The target is a bacterial DUF968 domain-containing protein: MRKADKSHMNRIAEIGCILCDHLGYGRTPAHLHHIREGQGMSQRASNFLVVPLCPEHHQGNSGVHGLGEKGFYTRYKLSELDLLAMTIEKLYDNIR

The starting binder is an antibody Fv: VH: EVQLQESGPSLVKPSQTLSLTCSVTGVSITFKKGNWIRKFPGNKFEYMGYINFREDTNYNPSLKSRISFTRDTSKNQFYLKLNSVTTEDTATYYCAIKIPNIWGAGTTVTVSS VL: DVVMTQSPVSLPVSLGDQASISCRSSQSLLDSYGEILLHWFLQKPGQSPKLLIYKASNRYSGVPDRFSGSGSGTDFTFKISRVEAEDLGVYFCFQELQLPLTFGGGTKLEIK

The predicted pose of the binder on its target:
């Protein structure tokens, strides 16, 4: 893993769960989820294609893995690419 | 910090169109859903609906043909139009981007001859 | 629409008392993933609503631990263990399971 990858992933983790933030639940501790939406290839994609999700929204029944792509969209009206875009926007908001 | 401010007329005559603006500061609305809620005298809230970042809309059926929402990301604003108002539309109108959490302080609109 | 019934309408208390507010829904607020989409907020005159409890029992960040929520299905309770002057205002429950979102009628917490 490159130094830039580790640095990026650490900065993303510090945001906290992007979905909790979106839902208005405040900042919660997060793990990193590699995006798989639209590609089916998240593990061979960049370590920059990560979003921060709490355990519940990552692996839980109401999360990306528990619901699957369609279930997640039905419940939240958000895709993984939407979450990625929101995460990137949040990084730039934190710099301001 | 994130702030929402509703603005528009405080008095509207019956049969006219009510137009309100929700101005958002402290966060971009690019990926935010804009919600509109009103509170009648007597502490009765009514959810009016939303417009999401893809501009899909959901309207409370009680208001369906009278209401429309729009948004302008470049101005960081959401908009409400409510047609053909009556005295029963007298309420405090709120916008929100994170229900249950982030709402404006509201603007009171009176519909009266 | 999901009907939300909140009681009491007015709750006079002395400072330091426990306060308890009830909210009942016309149908279960438990979704198919085990989450209860019932929330509690406080509104003071001229101010924005402020979230206190989300998903029935989770305290929002920064909310004092004297505030709590409980319940499942259709019956929900909000409690303040020791009322302080800053707690006065109107408390509301609301459901996020179905559109349109619907709200309880409010409970005014006031000093007697």
């Amino acid at each position: 893993m490159r130094k830039a990858d580790k640095s990026h992933m650490n900065r993303i983790a510090e945001i906290g769960c992007i979905l909790c933030d979106h839902l208005g639940y405040g900042r919660t501790p997060a793990h990193l989820h590699h995006i798989r939406e639209g590609q089916g290839m998240s593990q061979r994609a960049s370590n920059f294609l990560v979003v921060p999700l709490c355990p519940e929204h990552h692996q839980g029944n109401s999360g990306v893995h528990g619901l699957g792509e369609k279930g997640f969209y039905t419940r939240y009206k958000l895709s993984e690419l939407d979450l990625l875009a929101m995460t990137i926007e949040k990084l730039y908001d934190n710099i301001r | 910090e994130v702030q929402l401010q509703e603005s528009g007329p405080s008095l509207v005559k019956p049969s006219q169109t009510l137009s309100l603006t929700c101005s958002v500061t402290g966060v971009s609305i690019t990926f935010k859903k804009g919600n509109w809620i009103r509170k009648f005298p007597g502490n009765k809230f009514e959810y009016m609906g939303y417009i999401n970042f893809r501009e899909d809309t959901n309207y409370n059926p009680s208001l369906k043909s009278r209401i429309s929402f729009t948004r302008d990301t470049s101005k960081n604003q959401f908009y409400l139009k409510l047609n053909s108002v009556t005295t029963e539309d007298t309420a405090t109108y709120y916008c929100a981007i994170k229900i249950p959490n982030i709402w404006g302080a509201g603007t009171t609109v009176t519909v009266s001859s | 629409d999901v009907v939300m019934t909140q009681s009491p309408v007015s709750l006079p208390v002395s400072l330091g008392d426990q306060a308890s507010i009830s909210c009942r829904s016309s149908q279960s607020l438990l979704d198919s993933y085990g989450e209860i989409l019932l929330h509690w907020f406080l509104q003071k005159p001229g101010q924005s609503p402020k979230l206190l409890i989300y998903k029935a029992s989770n305290r929002y960040s920064g909310v004092p631990d004297r505030f709590s929520g409980s319940g499942s299905g259709t019956d929900f309770t909000f409690k303040i263990s020791r009322v302080e002057a800053e707690d006065l205002g109107v408390y509301f429950c609301f459901q996020e399971l179905q559109l349109p979102l619907t709200f309880g009628g409010g409970t005014k917490l006031e000093i007697k």

Binder residues are marked HC (heavy chain) or LC (light chain) and numbered sequentially along each chain; unmarked residues are the target's. The site combines helical residues, including D21, E56, R75, D82 and M86, with loop residues such as G24, Y25, S62 and K77. All structures and changes in binding here come from computation, not measurement.

## Step 1: LC Y54D and LC Y60P

Both tyrosines lie against Y25, and LC Y60 also meets G26. What happens when they become aspartate and proline?

Predicted binding is greatly reduced, and the starting design stays. The variant cannot be placed reliably on the target. Stripping two rings from around Y25 probably costs packing, though neither mutation can be blamed alone.

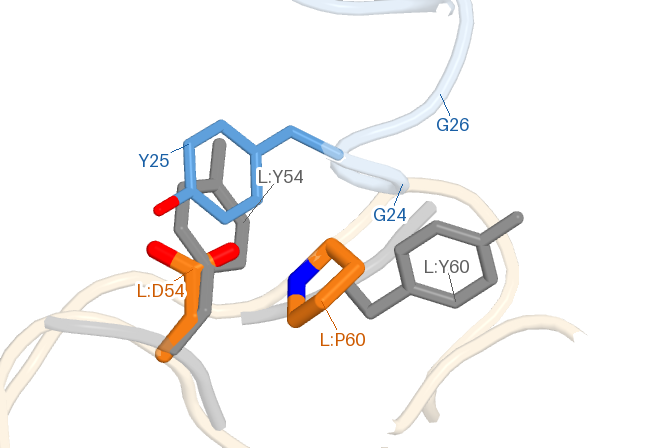
LC Y60P and LC Y54D overlaid on the earlier pose near G24, Y25 and G26, with old side chains gray, new ones orange and target residues blue. In every panel, a dashed line is a polar contact in that particular model; only those that persist from model to model count as bonds in the text.

## Step 2: HC N101E and LC Y60K

HC N101 rests on G24, and LC Y60 on Y25 and G26. How do charged replacements fare?

The pair is predicted to weaken binding sharply and is dropped. Its contacts are uncertain, but this glycine-tyrosine-glycine stretch offers no opposite charge, which may make either new side chain costly to bury.

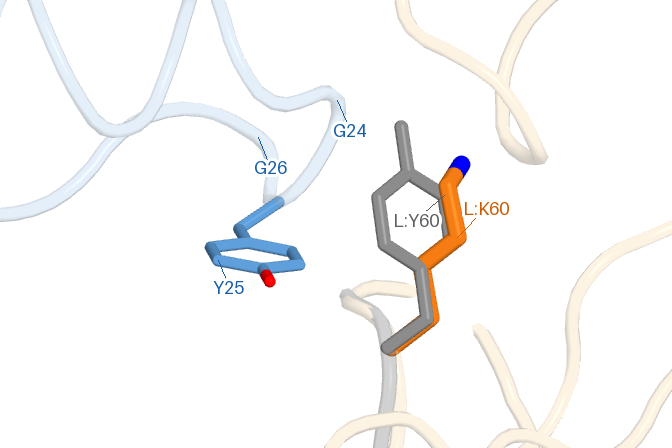
LC Y60K overlaid on the earlier pose beside G24, Y25 and G26.

## Step 3: HC S28M and LC D31G

HC S28 grazes E89, while LC D31 forms a salt bridge with R75. What do methionine and glycine do here?

The variant is expected to be a weaker binder and is set aside. No dependable pose emerges. Glycine cannot pair with R75, a plausible cause, although the methionine may contribute.

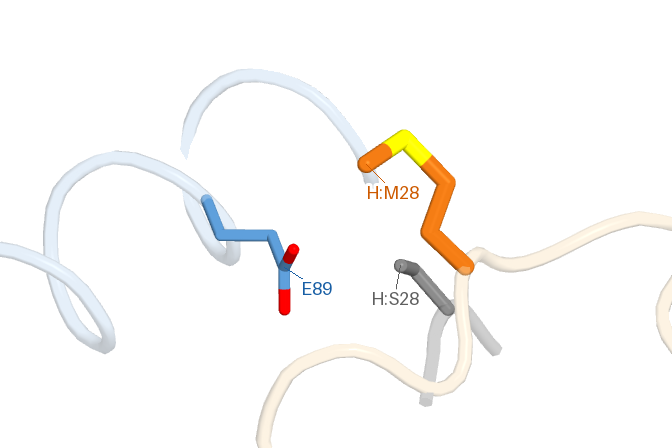
HC S28M beside E89.

## Step 4: HC P100Y and LC Y33D

HC P100 sits against Y25, and LC Y33 against L67 and R75. What follows from adding one ring and removing another?

Predicted binding is much reduced, so neither mutation is kept. The new arrangement is unresolved. Aspartate probably covers L67 poorly, and losing proline may reshape the third HC loop.

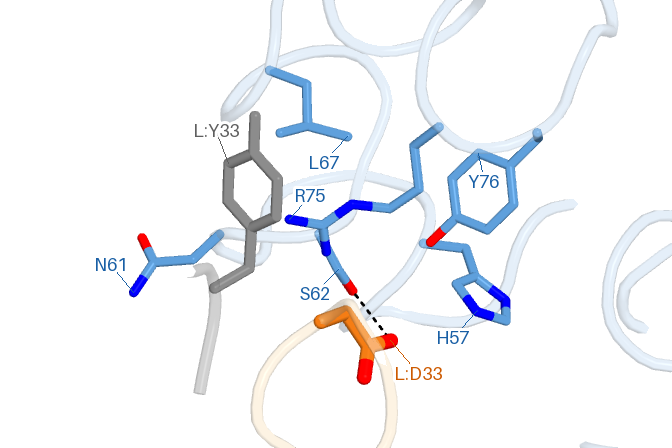
LC Y33D among N61, S62, L67 and R75.

## Step 5: HC F53Y and HC I99V

HC F53 leans on L78 and D82, and HC I99 brushes L23. Do two conservative mutations matter?

Together they are predicted to weaken binding and are discarded. Without a trustworthy pose, the reason is a guess: the added hydroxyl may be awkward to bury, or valine may leave a gap.

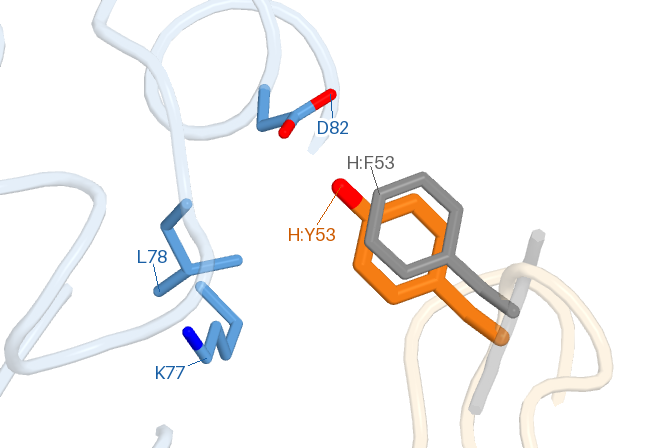
HC F53Y near K77, L78 and D82.

## Step 6: HC R54N

HC R54 lies against Y73, hydrogen-bonds to it and to the K77 backbone, and forms a salt bridge with D82. How does asparagine compare?

Predicted binding is reduced, and arginine stays. The new contacts are unclear, but a short, neutral amide gives up the salt bridge and may not reach the other partners.

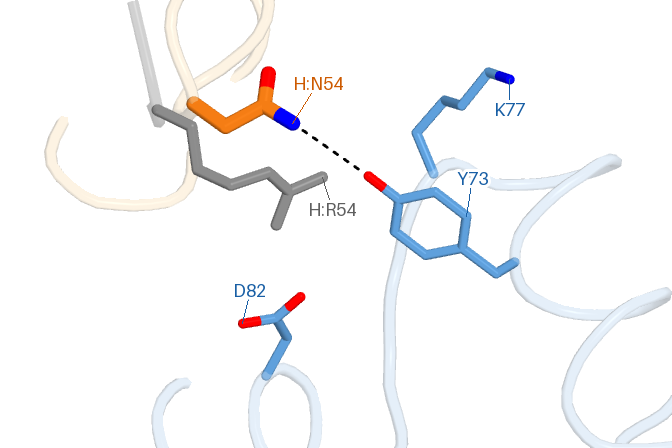
HC R54N with Y73, K77 and D82.

## Step 7: HC R54D and LC Y60K

HC R54 engages Y73, K77 and D82, while LC Y60 covers Y25 and G26. What if they become aspartate and lysine?

A weaker binder is expected, leaving the start as the best design so far. The variant has no reliable placement. Aspartate could repel D82, and lysine lacks a flat face for Y25.

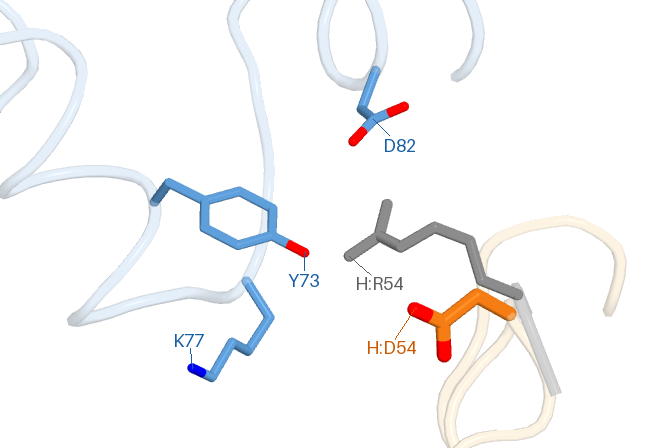
HC R54D with Y73, K77 and D82.

## Step 8: HC I99F

HC I99 makes only glancing contact with L23. What does a larger, aromatic side chain change?

The mutation is predicted to strengthen binding and is carried forward. Phenylalanine also just skims L23. HC K98 now rests against D21 but loses its hydrogen bond to that residue's backbone, and HC R54 loses its hydrogen bond to Y73. These contacts do not clearly explain the gain; the ring may support its own loop.

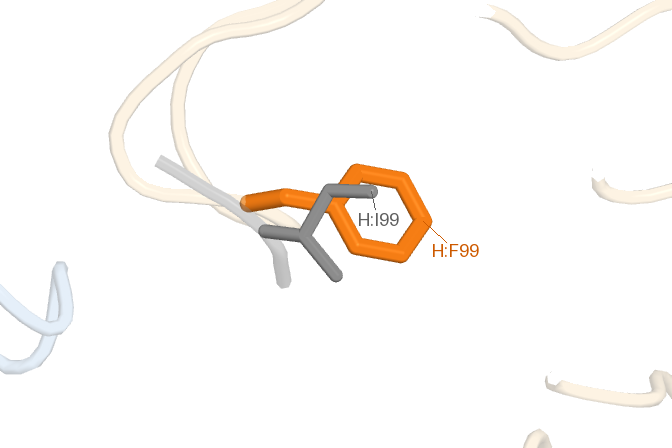
HC I99F, with no target residue close enough to draw.

## Step 9: LC E35D

LC E35 pairs with R75 and hydrogen-bonds to S62, close to the like charge of E56. What does shortening it do?

Predicted binding is essentially unchanged, and the mutation is not adopted. Aspartate remains near E56 and loses the S62 bond, while LC Y33 gains contact with S62. The R75 salt bridge survives, perhaps explaining why either acid serves.

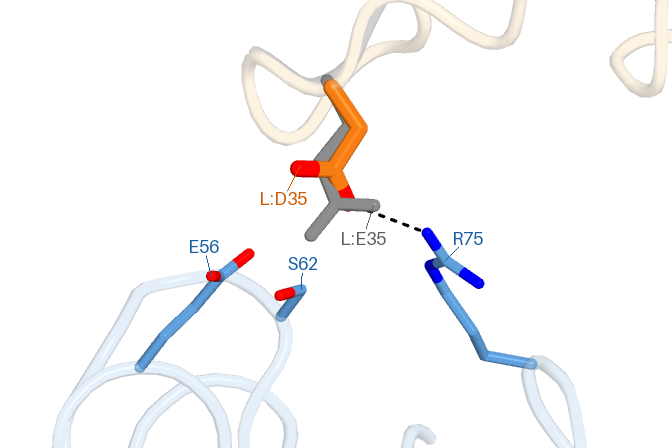
LC E35D with E56, S62 and R75.

## Step 10: HC N101G

In the best design so far, HC N101 rests on G24 and hydrogen-bonds to its backbone. What happens without the side chain?

Binding is predicted to stay about the same, so asparagine remains. Glycine hardly meets G24, and HC K98 loses its contact there. However, LC H39 settles against Y25 and LC E96 hydrogen-bonds to it, which may compensate.

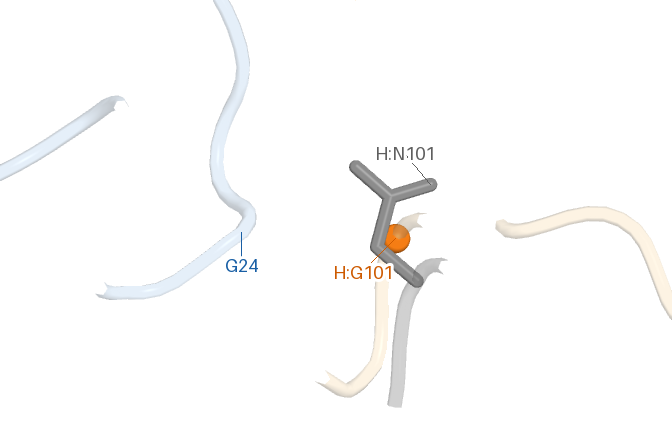
HC N101G beside G24.

## Step 11: HC R54N and LC Y33H

HC R54 contacts Y73, K77 and D82, and LC Y33 lies along L67 and R75. How do asparagine and histidine fare together?

This variant is expected to be a far weaker binder and is rejected. Its pose is uncertain. HC R54N was unfavorable alone in an earlier background, and histidine's smaller, more polar ring may add a packing loss.

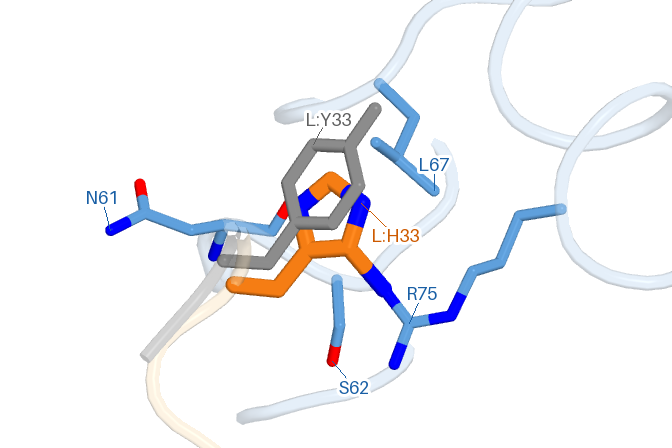
LC Y33H among N61, S62, L67 and R75.

## Step 12: HC K33D and LC E35D

HC K33 has no lasting target contact, while LC E35 engages S62 and R75 near E56. What comes of reversing one charge and shortening the other side chain?

Predicted binding is improved, and both mutations are kept. HC D33 brushes H22, LC D35 holds R75 without the S62 bond, and HC F53 gains contact with M86. Since LC E35D alone was neutral, HC K33D appears responsible, by itself or in combination, though its faint contact hardly explains why.

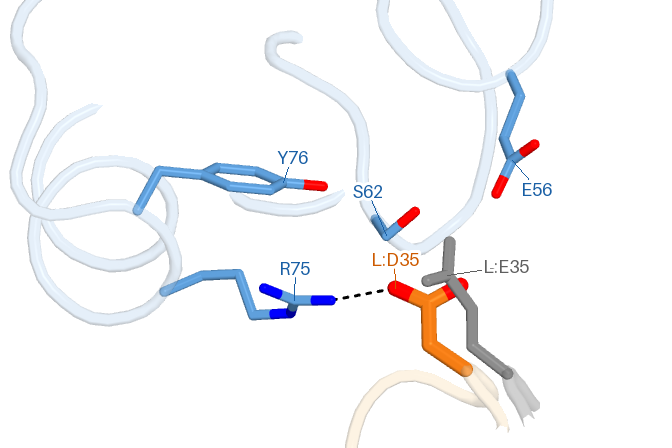
LC E35D with E56, S62, R75 and Y76.

## Step 13: HC F31L and LC L37F

HC F31 covers A85, M86 and E89, while LC L37 just reaches R75. What if the two exchange residue types?

The pair is predicted to strengthen binding and joins the best design so far. Both new residues keep the old contacts, and HC K98 no longer rests on G24. A subtly better fit is possible, but the contacts reveal neither the cause nor which mutation matters.

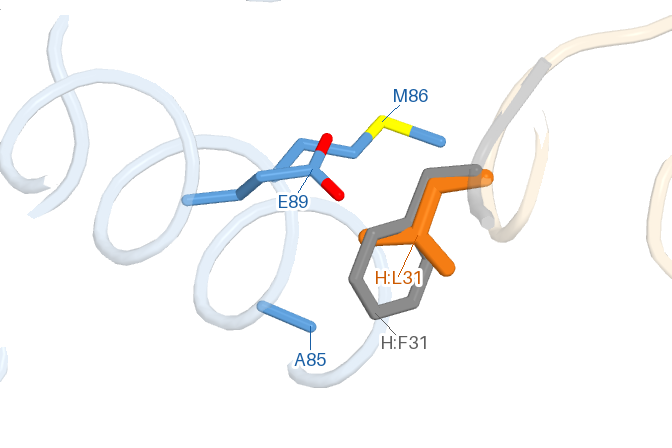
HC F31L with A85, M86 and E89.

## Step 14: HC N52D and LC S32K

Neither HC N52 nor LC S32 consistently touches the target. Does charging them make a difference?

Predicted binding is about level, and neither is retained. Both new side chains still lack steady partners, which probably accounts for the result.

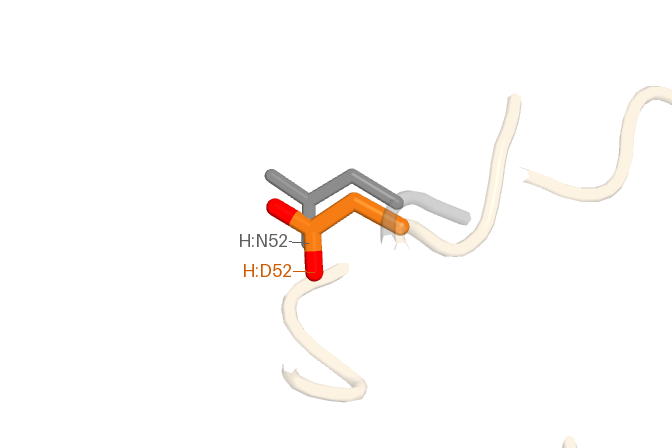
HC N52D, with no target residue close enough to draw.

## Step 15: LC E96Q

LC E96 lightly touches Y25. What is the effect of removing its charge?

The variant is expected to bind about as well and is not taken forward. Glutamine makes no persistent contact, while HC R54 regains packing with Y73 and HC K98 with G24. The acid seems to contribute little here.

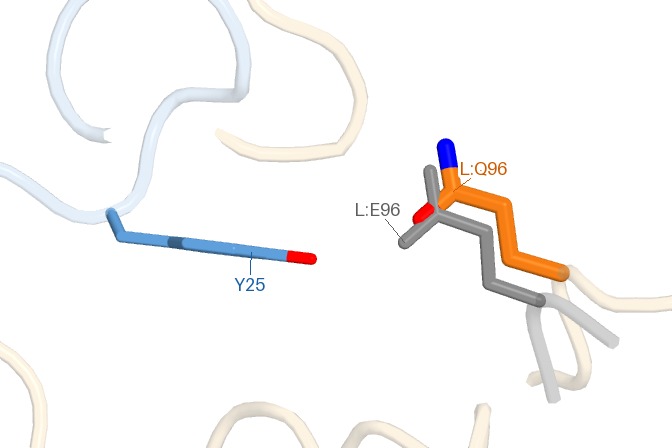
LC E96Q near Y25.

## Step 16: HC V27P and HC R54Q

HC V27 grazes D93, and HC R54 now holds only its salt bridge with D82. How do proline and glutamine compare?

Predicted binding is roughly unchanged, so the best design so far stands. Proline has no steady contact, and glutamine trades the salt bridge for a hydrogen bond to the K77 backbone. Its reach may suit this spot better than that of asparagine or aspartate, though the accompanying mutations differ too.

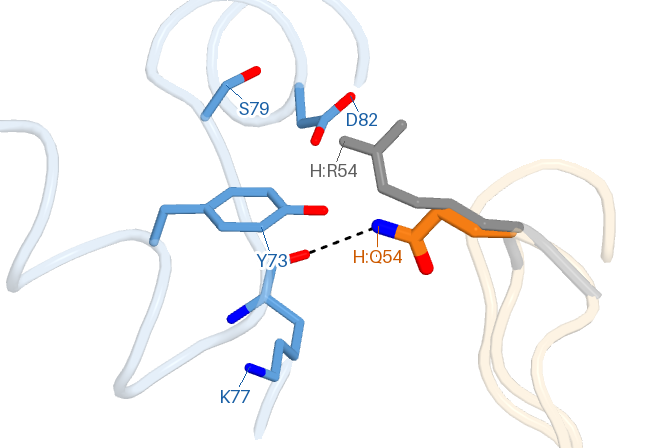
HC R54Q with Y73, K77, S79 and D82.

## Step 17: HC F53I

HC F53 lies against L78, D82 and M86. What happens when a branched side chain replaces the ring?

Little change in binding is predicted, and phenylalanine stays. Isoleucine keeps L78 and D82 but loses M86, while HC R54 recovers packing and a hydrogen bond with Y73. Nonpolar bulk may matter more here than aromaticity.

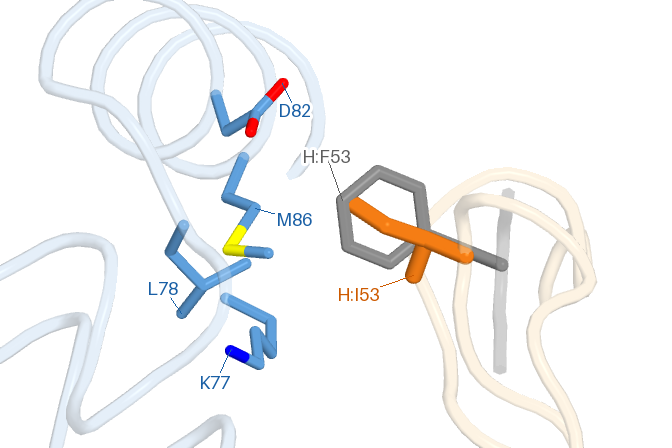
HC F53I with K77, L78, D82 and M86.

## Step 18: LC S32K and LC E96Q

LC S32 has no regular target partner, and LC E96 skims Y25. What do these mutations do in combination?

Predicted binding is much the same, and the pair is left out. Neither new residue holds a contact, though HC K98 returns to G24. Both positions appear peripheral.

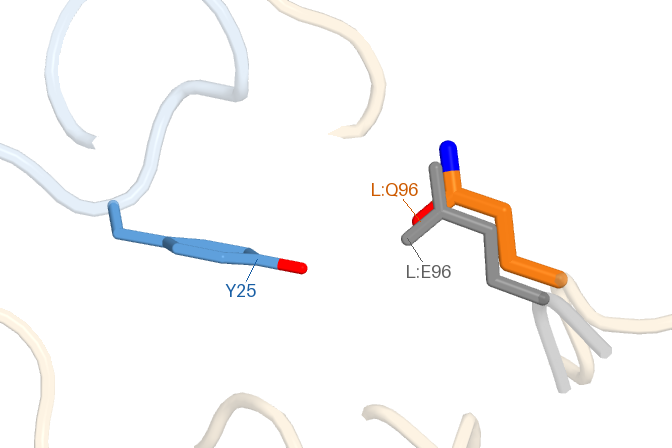
LC E96Q near Y25.

## The final design

The overall best comes from step 13 and carries HC F31L, HC K33D, HC I99F, LC E35D and LC L37F: VH: EVQLQESGPSLVKPSQTLSLTCSVTGVSITLKDGNWIRKFPGNKFEYMGYINFREDTNYNPSLKSRISFTRDTSKNQFYLKLNSVTTEDTATYYCAIKFPNIWGAGTTVTVSS VL: DVVMTQSPVSLPVSLGDQASISCRSSQSLLDSYGDIFLHWFLQKPGQSPKLLIYKASNRYSGVPDRFSGSGSGTDFTFKISRVEAEDLGVYFCFQELQLPLTFGGGTKLEIK

It is expected to be a far stronger binder than the start, and its interface is modelled with moderate confidence.

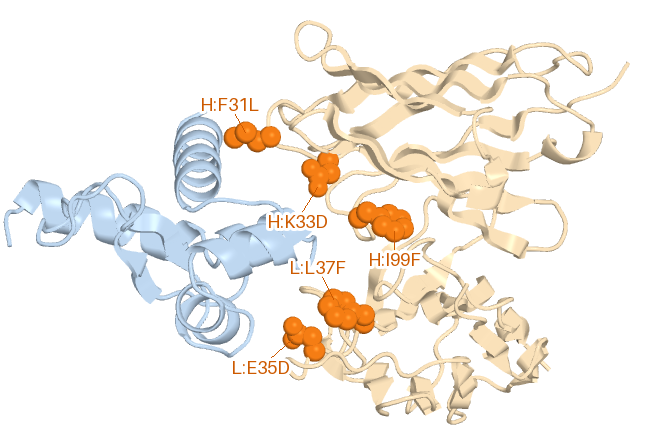
The final complex, with the target pale blue, the binder pale orange and side chains that differ from the start as orange spheres.

## What this target wants

The predictions favor aromatic cover for the target's loops: LC Y54 and LC Y60 around Y25, and LC Y33 against N61, S62 and neighboring L67. They also favor matched charges, with LC D31 and LC D35 facing R75, LC K55 facing E56, HC K98 facing D21, HC K32 facing E89 and HC R54 facing D82. At HC 54, a long polar side chain may suffice.

Nonpolar residues at HC 31 and HC 53 suit the surface around L78, A85 and M86. Phenylalanine at HC 99 and aspartate at HC 33 (tried only with LC D35) are favored despite scant direct contact.

The predictions argue against short side chains at HC 54. From paired mutations only, they also discourage replacing those LC tyrosines, removing the acid at LC 31 and adding charges against G24 to G26. Changing charge at HC 52, LC 32 or LC 96 brings no predicted benefit.